How does an antibody grip a surface where nonpolar side chains, charges of both signs and exposed backbone all lie close together? That was the problem posed by the helices and loops of this site on a helix-turn-helix domain-containing protein from Actinomycetes. Nothing was tested at the bench: all structures and effects on binding were computed.

The target sequence was: MTRDELLSLPVTVDVETAGRAFGVGRTVAYRMVRDGEFPVPVLRVGNKYRVSSAELRRVLGVPSDAG

The starting antibody Fv, numbered sequentially along each chain, was: VH: QVQLVQSGAEVKKPGASVKVSCKASGYNFLIYAIHWVRQAPGQGLEWMGRINPSLGKTKYAPRLQDRVTMTRDTSTSTVYMELSSLRSEDTAVYYCARDYFGHIDYWGQGTTVTVSS VL: DVVMTQSPLSLPVTLGQPASISCKSSQSLDDEDGNTYLNWFQQRPGQSPRRLIYWASNLASGVPDRFSGSGSGTDFTLKISRVEAEDVGVYYCMQSLEQLRTFGQGTRLEIK

The two are predicted to dock like this:
Amino acid sequence: MTRDELLSLPVTVDVETAGRAFGVGRTVAYRMVRDGEFPVPVLRVGNKYRVSSAELRRVLGVPSDAG
Amino acid sequence: QVQLVQSGAEVKKPGASVKVSCKASGYNFLIYAIHWVRQAPGQGLEWMGRINPSLGKTKYAPRLQDRVTMTRDTSTSTVYMELSSLRSEDTAVYYCARDYFGHIDYWGQGTTVTVSS
Amino acid sequence: DVVMTQSPLSLPVTLGQPASISCKSSQSLDDEDGNTYLNWFQQRPGQSPRRLIYWASNLASGVPDRFSGSGSGTDFTLKISRVEAEDVGVYYCMQSLEQLRTFGQGTRLEIK
Repeated sequence: MTRDELLSLPVTVDVETAGRAFGVGRTVAYRMVRDGEFPVPVLRVGNKYRVSSAELRRVLGVPSDAG
Repeated sequence: QVQLVQSGAEVKKPGASVKVSCKASGYNFLIYAIHWVRQAPGQGLEWMGRINPSLGKTKYAPRLQDRVTMTRDTSTSTVYMELSSLRSEDTAVYYCARDYFGHIDYWGQGTTVTVSS
Repeated sequence: DVVMTQSPLSLPVTLGQPASISCKSSQSLDDEDGNTYLNWFQQRPGQSPRRLIYWASNLASGVPDRFSGSGSGTDFTLKISRVEAEDVGVYYCMQSLEQLRTFGQGTRLEIK
């Protein structure tokens, strides 16, 4: 996942997309969520697992713009 | 550079508890899980458990889960492993190790815990 | 629990010669996408373990390219193309497919 792609993510993303931010594929990412090893909080919203894109940017050192 | 620096050697009597610290530096402490692994004299490696520092979630080896507790202090980037009801067979070197997306990449220097009467 | 079995447990090797260490798991370490959750560590005398190989075949940064890993499923191999004096130590495989990580017994490599 490129820096520009990371900056344009929706407010929340699925686990697969969050995994790509760390360079891991879908199966690895879901196993890390299952095992409580995923690097950022994983929230349940409705019937889906969601990850804040702001948390991804913060943890990866790619802050959103100030504006 | 990533470093995991552990507390010093401990000598304990049977029935006591020990708490070993592991201070992380050189990376974002909240991203990576920390494993604890021990090695009895002349023996192999035994996984004890791990902690996710962000949420404080733990998983322990079943043989130890009644006696082991792992905690963290996010303000000092430090994880702790506490083992209670010590026995002579708990004599070992205790290592912390960083999980990097499903594999261990860095190890602490080890903490020798000796349990003797 | 996933049982990890290493062979040989003791491996005397002549300097400059190849060495090969086997690790077998009691179940496949592959996932449905073909990722393989097998890791190798080196422990030199009196030192902490260090990472050698991750995901069965990826050489860790700072590890000499005379080390290589191979295998999938349940059968894995660590190879050293030419053993040097600094390679003396114990080598461990570890599976990370399950939360409950398990190690092989270790293979002690010695110069004869």

Each design was compared with the baseline, meaning the best design up to that point.

With heavy-chain R50G, in CDR-H2, predicted binding was far weaker. The arginine had formed a salt bridge with target E37, rested against it, and hydrogen-bonded to the backbone of target D35. Glycine had no side chain for those jobs, and the antibody could not be placed reliably.

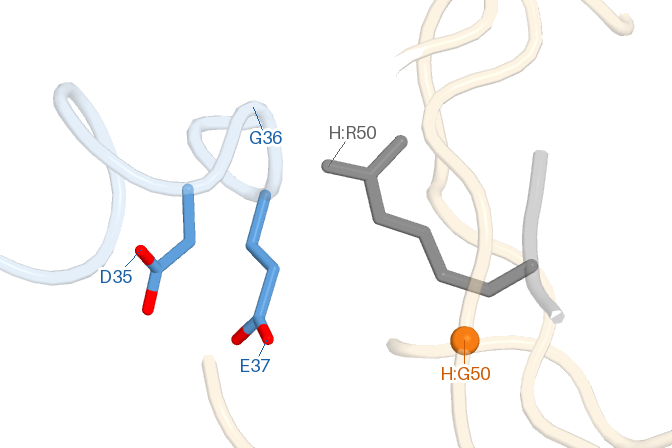
Heavy-chain R50G is shown with the old residue in gray, the new in orange, and target D35, G36 and E37 in blue. Only one of the repeated predictions is pictured each time, with dashes for its possible hydrogen bonds; only those that persist from model to model count as bonds in the text.

Heavy-chain I31N, in CDR-H1, greatly underperformed in silico. Isoleucine had leaned on target V59, a helix residue. No dependable complex emerged, but a polar amide was plausibly a poor partner for that nonpolar surface.

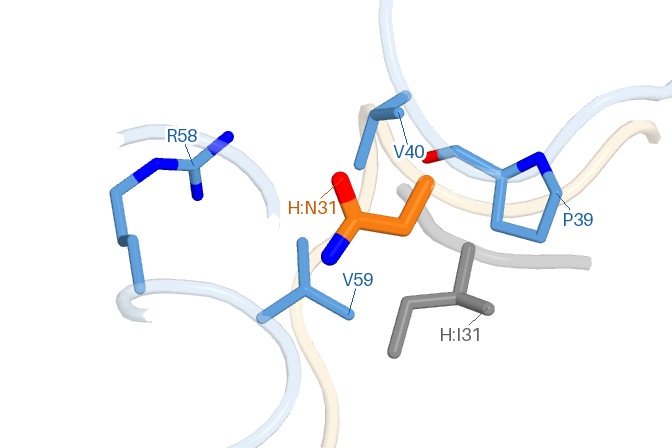
Heavy-chain I31N is shown with target P39, V40, R58 and V59.

Pairing light-chain Y37R and R101G made the antibody much less likely to bind, by the model. The CDR-L1 tyrosine had lain against target R31, and the CDR-L3 arginine had formed another salt bridge with target E37. The new arrangement was uncertain; repulsion from target R31, loss of the bridge, or both could have been responsible.

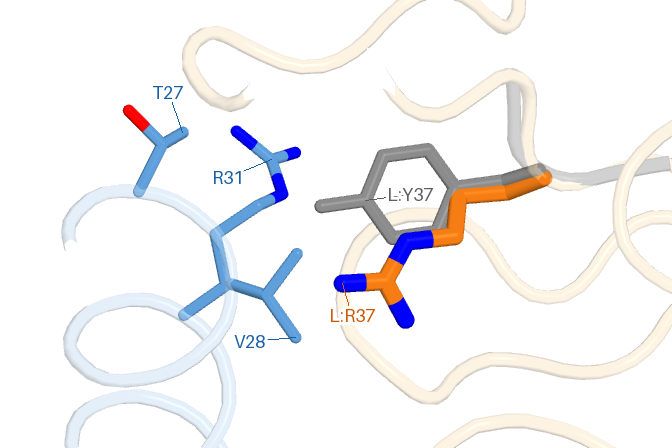
Light-chain Y37R is laid onto the earlier pose beside target T27, V28 and R31.

The replacement heavy-chain I31E sharply reduced predicted binding and left no trustworthy pose. Where isoleucine had met target V59, a carboxylate would probably have been costly to strip of water, echoing the asparagine result.

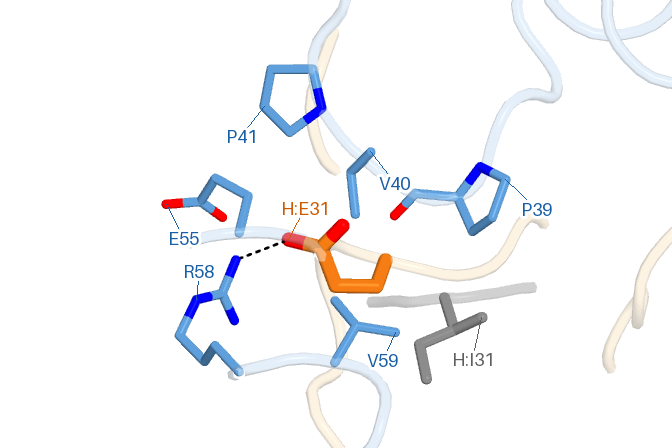
Heavy-chain I31E is shown with target P39, E55, R58 and V59.

For heavy-chain R50W, predicted binding was much weaker, and the complex was unresolved. Tryptophan offered bulk but no charge to pair with target E37. Together with glycine, it suggested that arginine's charge and hydrogen bonding mattered more than filling space.

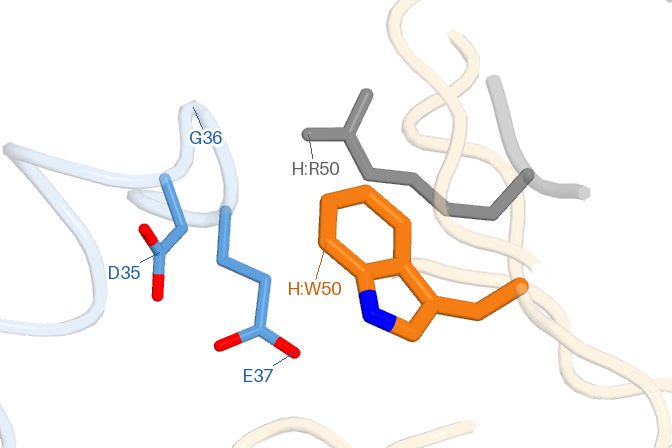
Heavy-chain R50W is shown with target D35, G36 and E37.

Heavy-chain F101V with light-chain L97E left predicted binding essentially unchanged. In CDR-H3, phenylalanine had touched target F22, V24 and M32, whereas valine reached only V24. In CDR-L3, glutamate kept the backbone hydrogen bond to target R31 and traded leucine's packing there for a salt bridge. A gain may have offset a loss, but neither replacement was tested alone, and neither was kept.

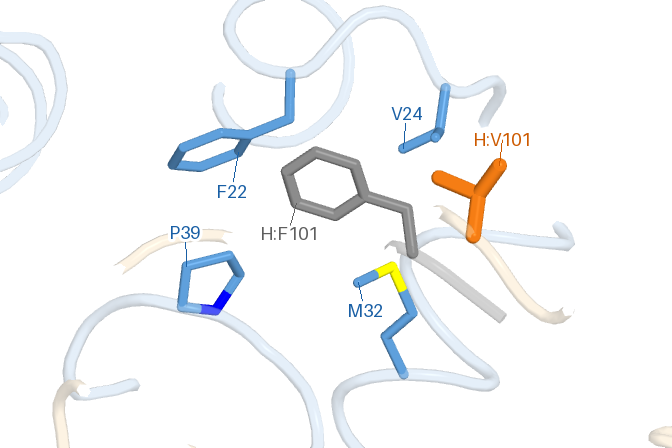
Heavy-chain F101V is shown with target F22, V24, M32 and P39.

A design combining heavy-chain N52D and L55T, both in CDR-H2, underperformed by a wide margin in silico. Asparagine had hydrogen-bonded to the backbone of target G36, and leucine had rested on target P41. Aspartate lacks asparagine's hydrogen-bond donor and threonine is shorter than leucine, but without a credible pose this design could not separate the two effects.

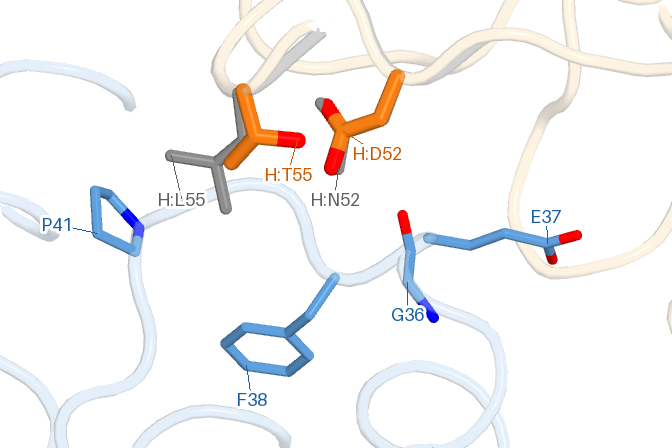
Heavy-chain N52D and L55T are laid onto the earlier pose beside target G36, E37, F38 and P41.

Light-chain L97Y improved predicted binding and became the baseline. Like leucine, tyrosine lay against target R31 and hydrogen-bonded to it through its own backbone, so the contacts alone did not explain the gain. Perhaps an aromatic face suited arginine's flat, charged end better.

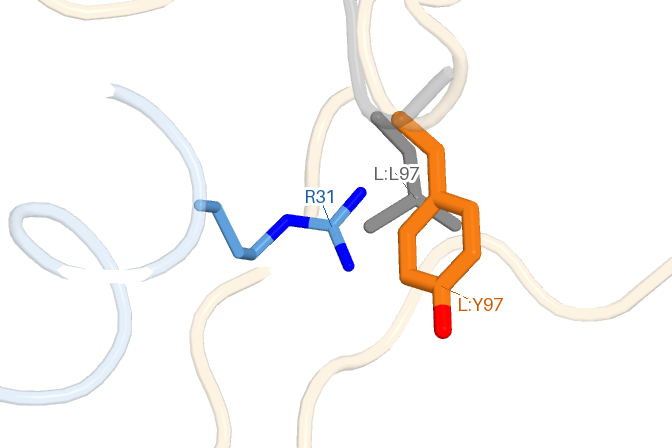
Light-chain L97Y is shown with target R31.

With heavy-chain L55T, predicted binding was stronger, and the replacement was carried forward. Threonine preserved the contact with target P41, while heavy-chain L30 gained one with target V59, possibly because the smaller residue let the loops settle differently. This also pointed to heavy-chain N52D as the likely liability in the earlier pair.

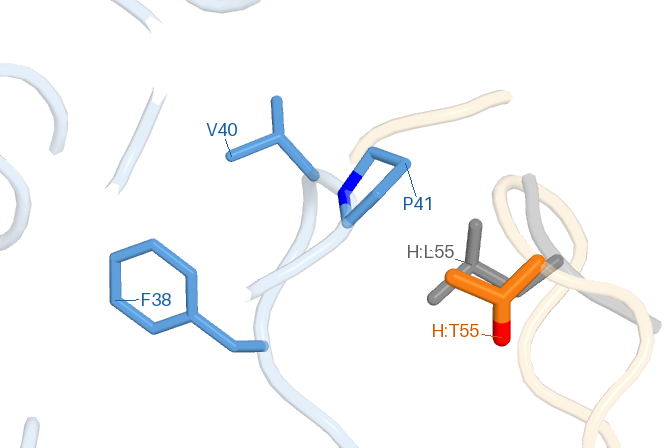
Heavy-chain L55T is shown with target F38, V40 and P41.

Heavy-chain K57N plus light-chain E32N outperformed the baseline in silico, and both were retained. The CDR-H2 lysine had only grazed target G36, and asparagine brushed target D35 and G36. The CDR-L1 position gave up its steady contact with target T27. Meanwhile, light-chain Q99 gained a hydrogen bond to the backbone of target D35. The benefit may thus have been indirect, and could not be assigned to either replacement.

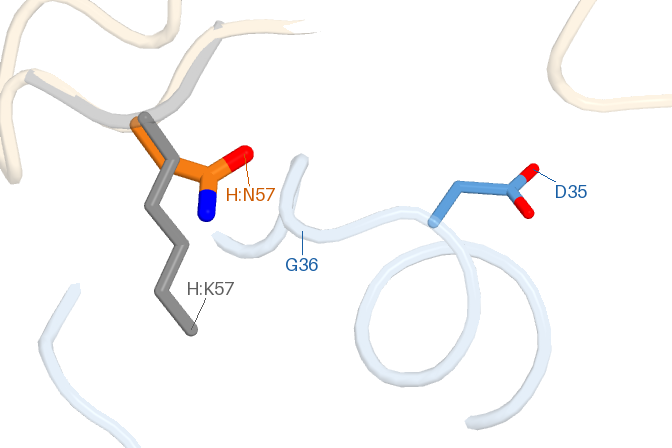
Heavy-chain K57N is shown with target D35 and G36.

The heavy-chain S54Y design was less likely to bind, by the model. This CDR-H2 serine had nestled against target P39 and hydrogen-bonded to its backbone. Tyrosine instead reached target V40, P41 and V59 and hydrogen-bonded to target E55, while heavy-chain I31 took over from L30 against target V59. The wider reach apparently did not repay the loss of serine's close fit.

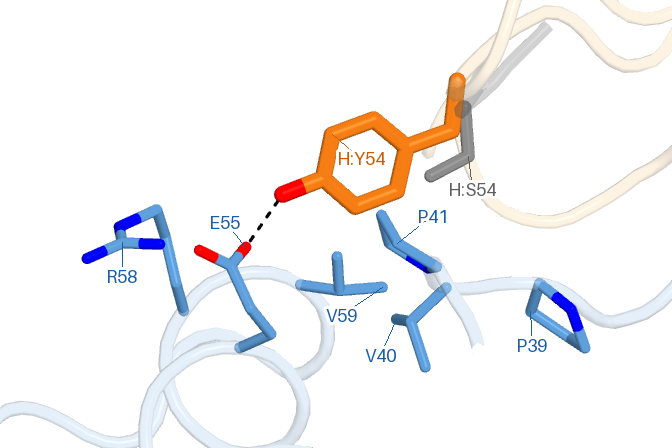
Heavy-chain S54Y is shown with target P39, V40, P41, E55 and V59.

Heavy-chain F101L made predicted binding far weaker. Leucine held on to target V24 but lost F22 and M32. Although heavy-chain I31 picked up target V59, heavy-chain S54 no longer rested on target P39, and light-chain Q99 lost its bond to target D35. The ring probably spanned this nonpolar patch better. Valine had been tolerated here, but on an earlier baseline and alongside a possibly compensating replacement.

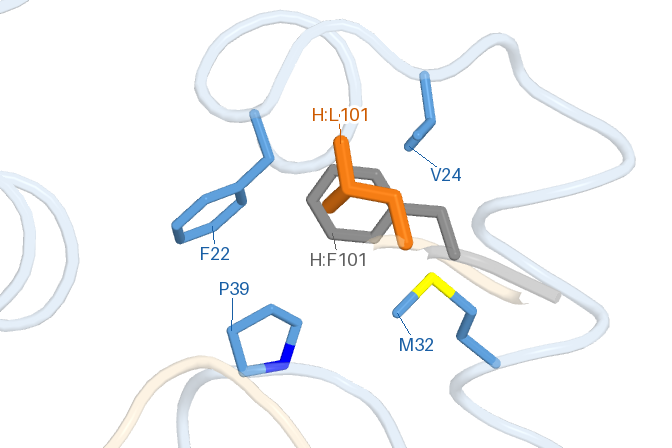
Heavy-chain F101L is shown with target F22, V24, M32 and P39.

When heavy-chain R50M was joined with light-chain Y97L, predicted binding was greatly reduced, with no convincing complex. Methionine could not reproduce the salt bridge to target E37, consistent with the other uncharged replacements there. However, the tyrosine ring against target R31 went too, so the causes stayed entangled.

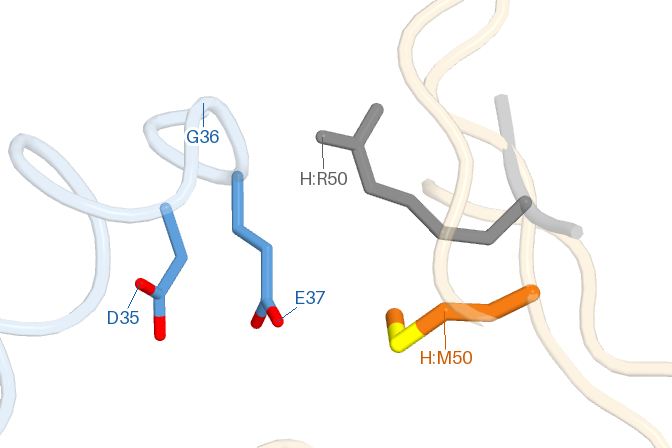
Heavy-chain R50M is shown with target D35, G36 and E37.

Heavy-chain I31L with light-chain R101K underperformed heavily in silico. Isoleucine by now sat against target F22 and P39; leucine met F22, V59 and L60 instead. Lysine kept the salt bridge to target E37. Yet heavy-chain S54 lost its packing with target P39, and light-chain Q99 its bond to target D35. With charge and nonpolar character both conserved, shape seemed to matter at one position or both.

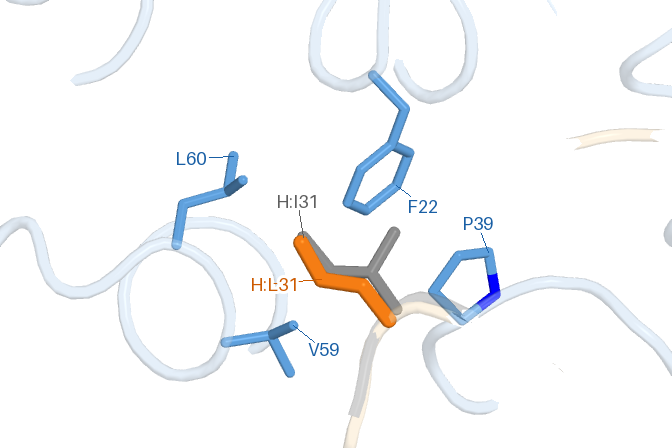
Heavy-chain I31L is shown with target F22, P39, V59 and L60.

Light-chain Y97L alone gave much weaker predicted binding. In this baseline, tyrosine lay against target R31, and its backbone hydrogen-bonded to target R31 and R34; leucine kept only the R34 bond. Light-chain D31 exchanged its contact with target T27 for a salt bridge to target R31, while light-chain D33 and Q99 lost their bonds to target T27 and D35, respectively. The ring may therefore have helped position neighboring light-chain contacts.

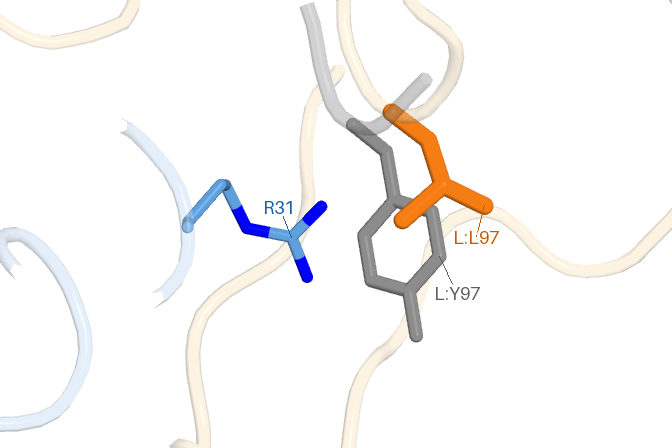
Light-chain Y97L is shown with target R31.

The best design overall carried heavy-chain L55T and K57N with light-chain E32N and L97Y, and its predicted binding was far stronger than that of the start.

Its sequence was: VH: QVQLVQSGAEVKKPGASVKVSCKASGYNFLIYAIHWVRQAPGQGLEWMGRINPSTGNTKYAPRLQDRVTMTRDTSTSTVYMELSSLRSEDTAVYYCARDYFGHIDYWGQGTTVTVSS VL: DVVMTQSPLSLPVTLGQPASISCKSSQSLDDNDGNTYLNWFQQRPGQSPRRLIYWASNLASGVPDRFSGSGSGTDFTLKISRVEAEDVGVYYCMQSYEQLRTFGQGTRLEIK

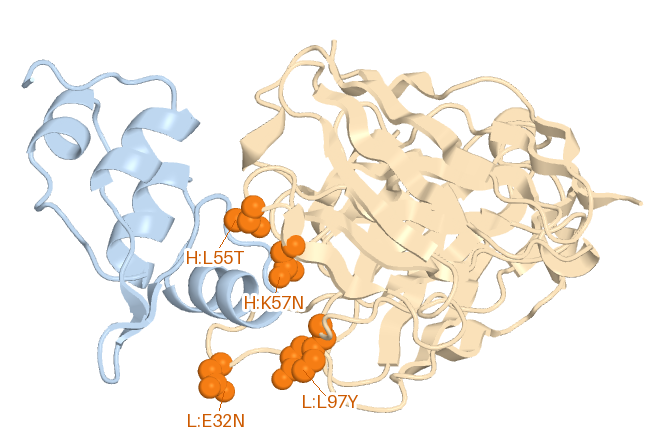
The final complex is shown with the target in pale blue, the antibody in pale orange, and side chains that differ from the start as orange spheres.

What did this target want? The predictions favored arginines at heavy-chain 50 and light-chain 101 facing target E37, although only the former was tested alone. They favored heavy-chain I31 and F101 on the nonpolar surface around target F22, and tyrosine at light-chain 97 against target R31, which light-chain Y37 also touched. Along the target loop from G36 to P41, they preferred compact, neutral, polar residues: heavy-chain N52, S54 and T55. Asparagines at heavy-chain 57 and light-chain 32 were favored as a pair. In the heavy chain, the predictions argued against removing the charge at 50, placing polar groups at 31, adding a bulky ring at 54, using leucine at 101 and, probably, introducing an acid at 52.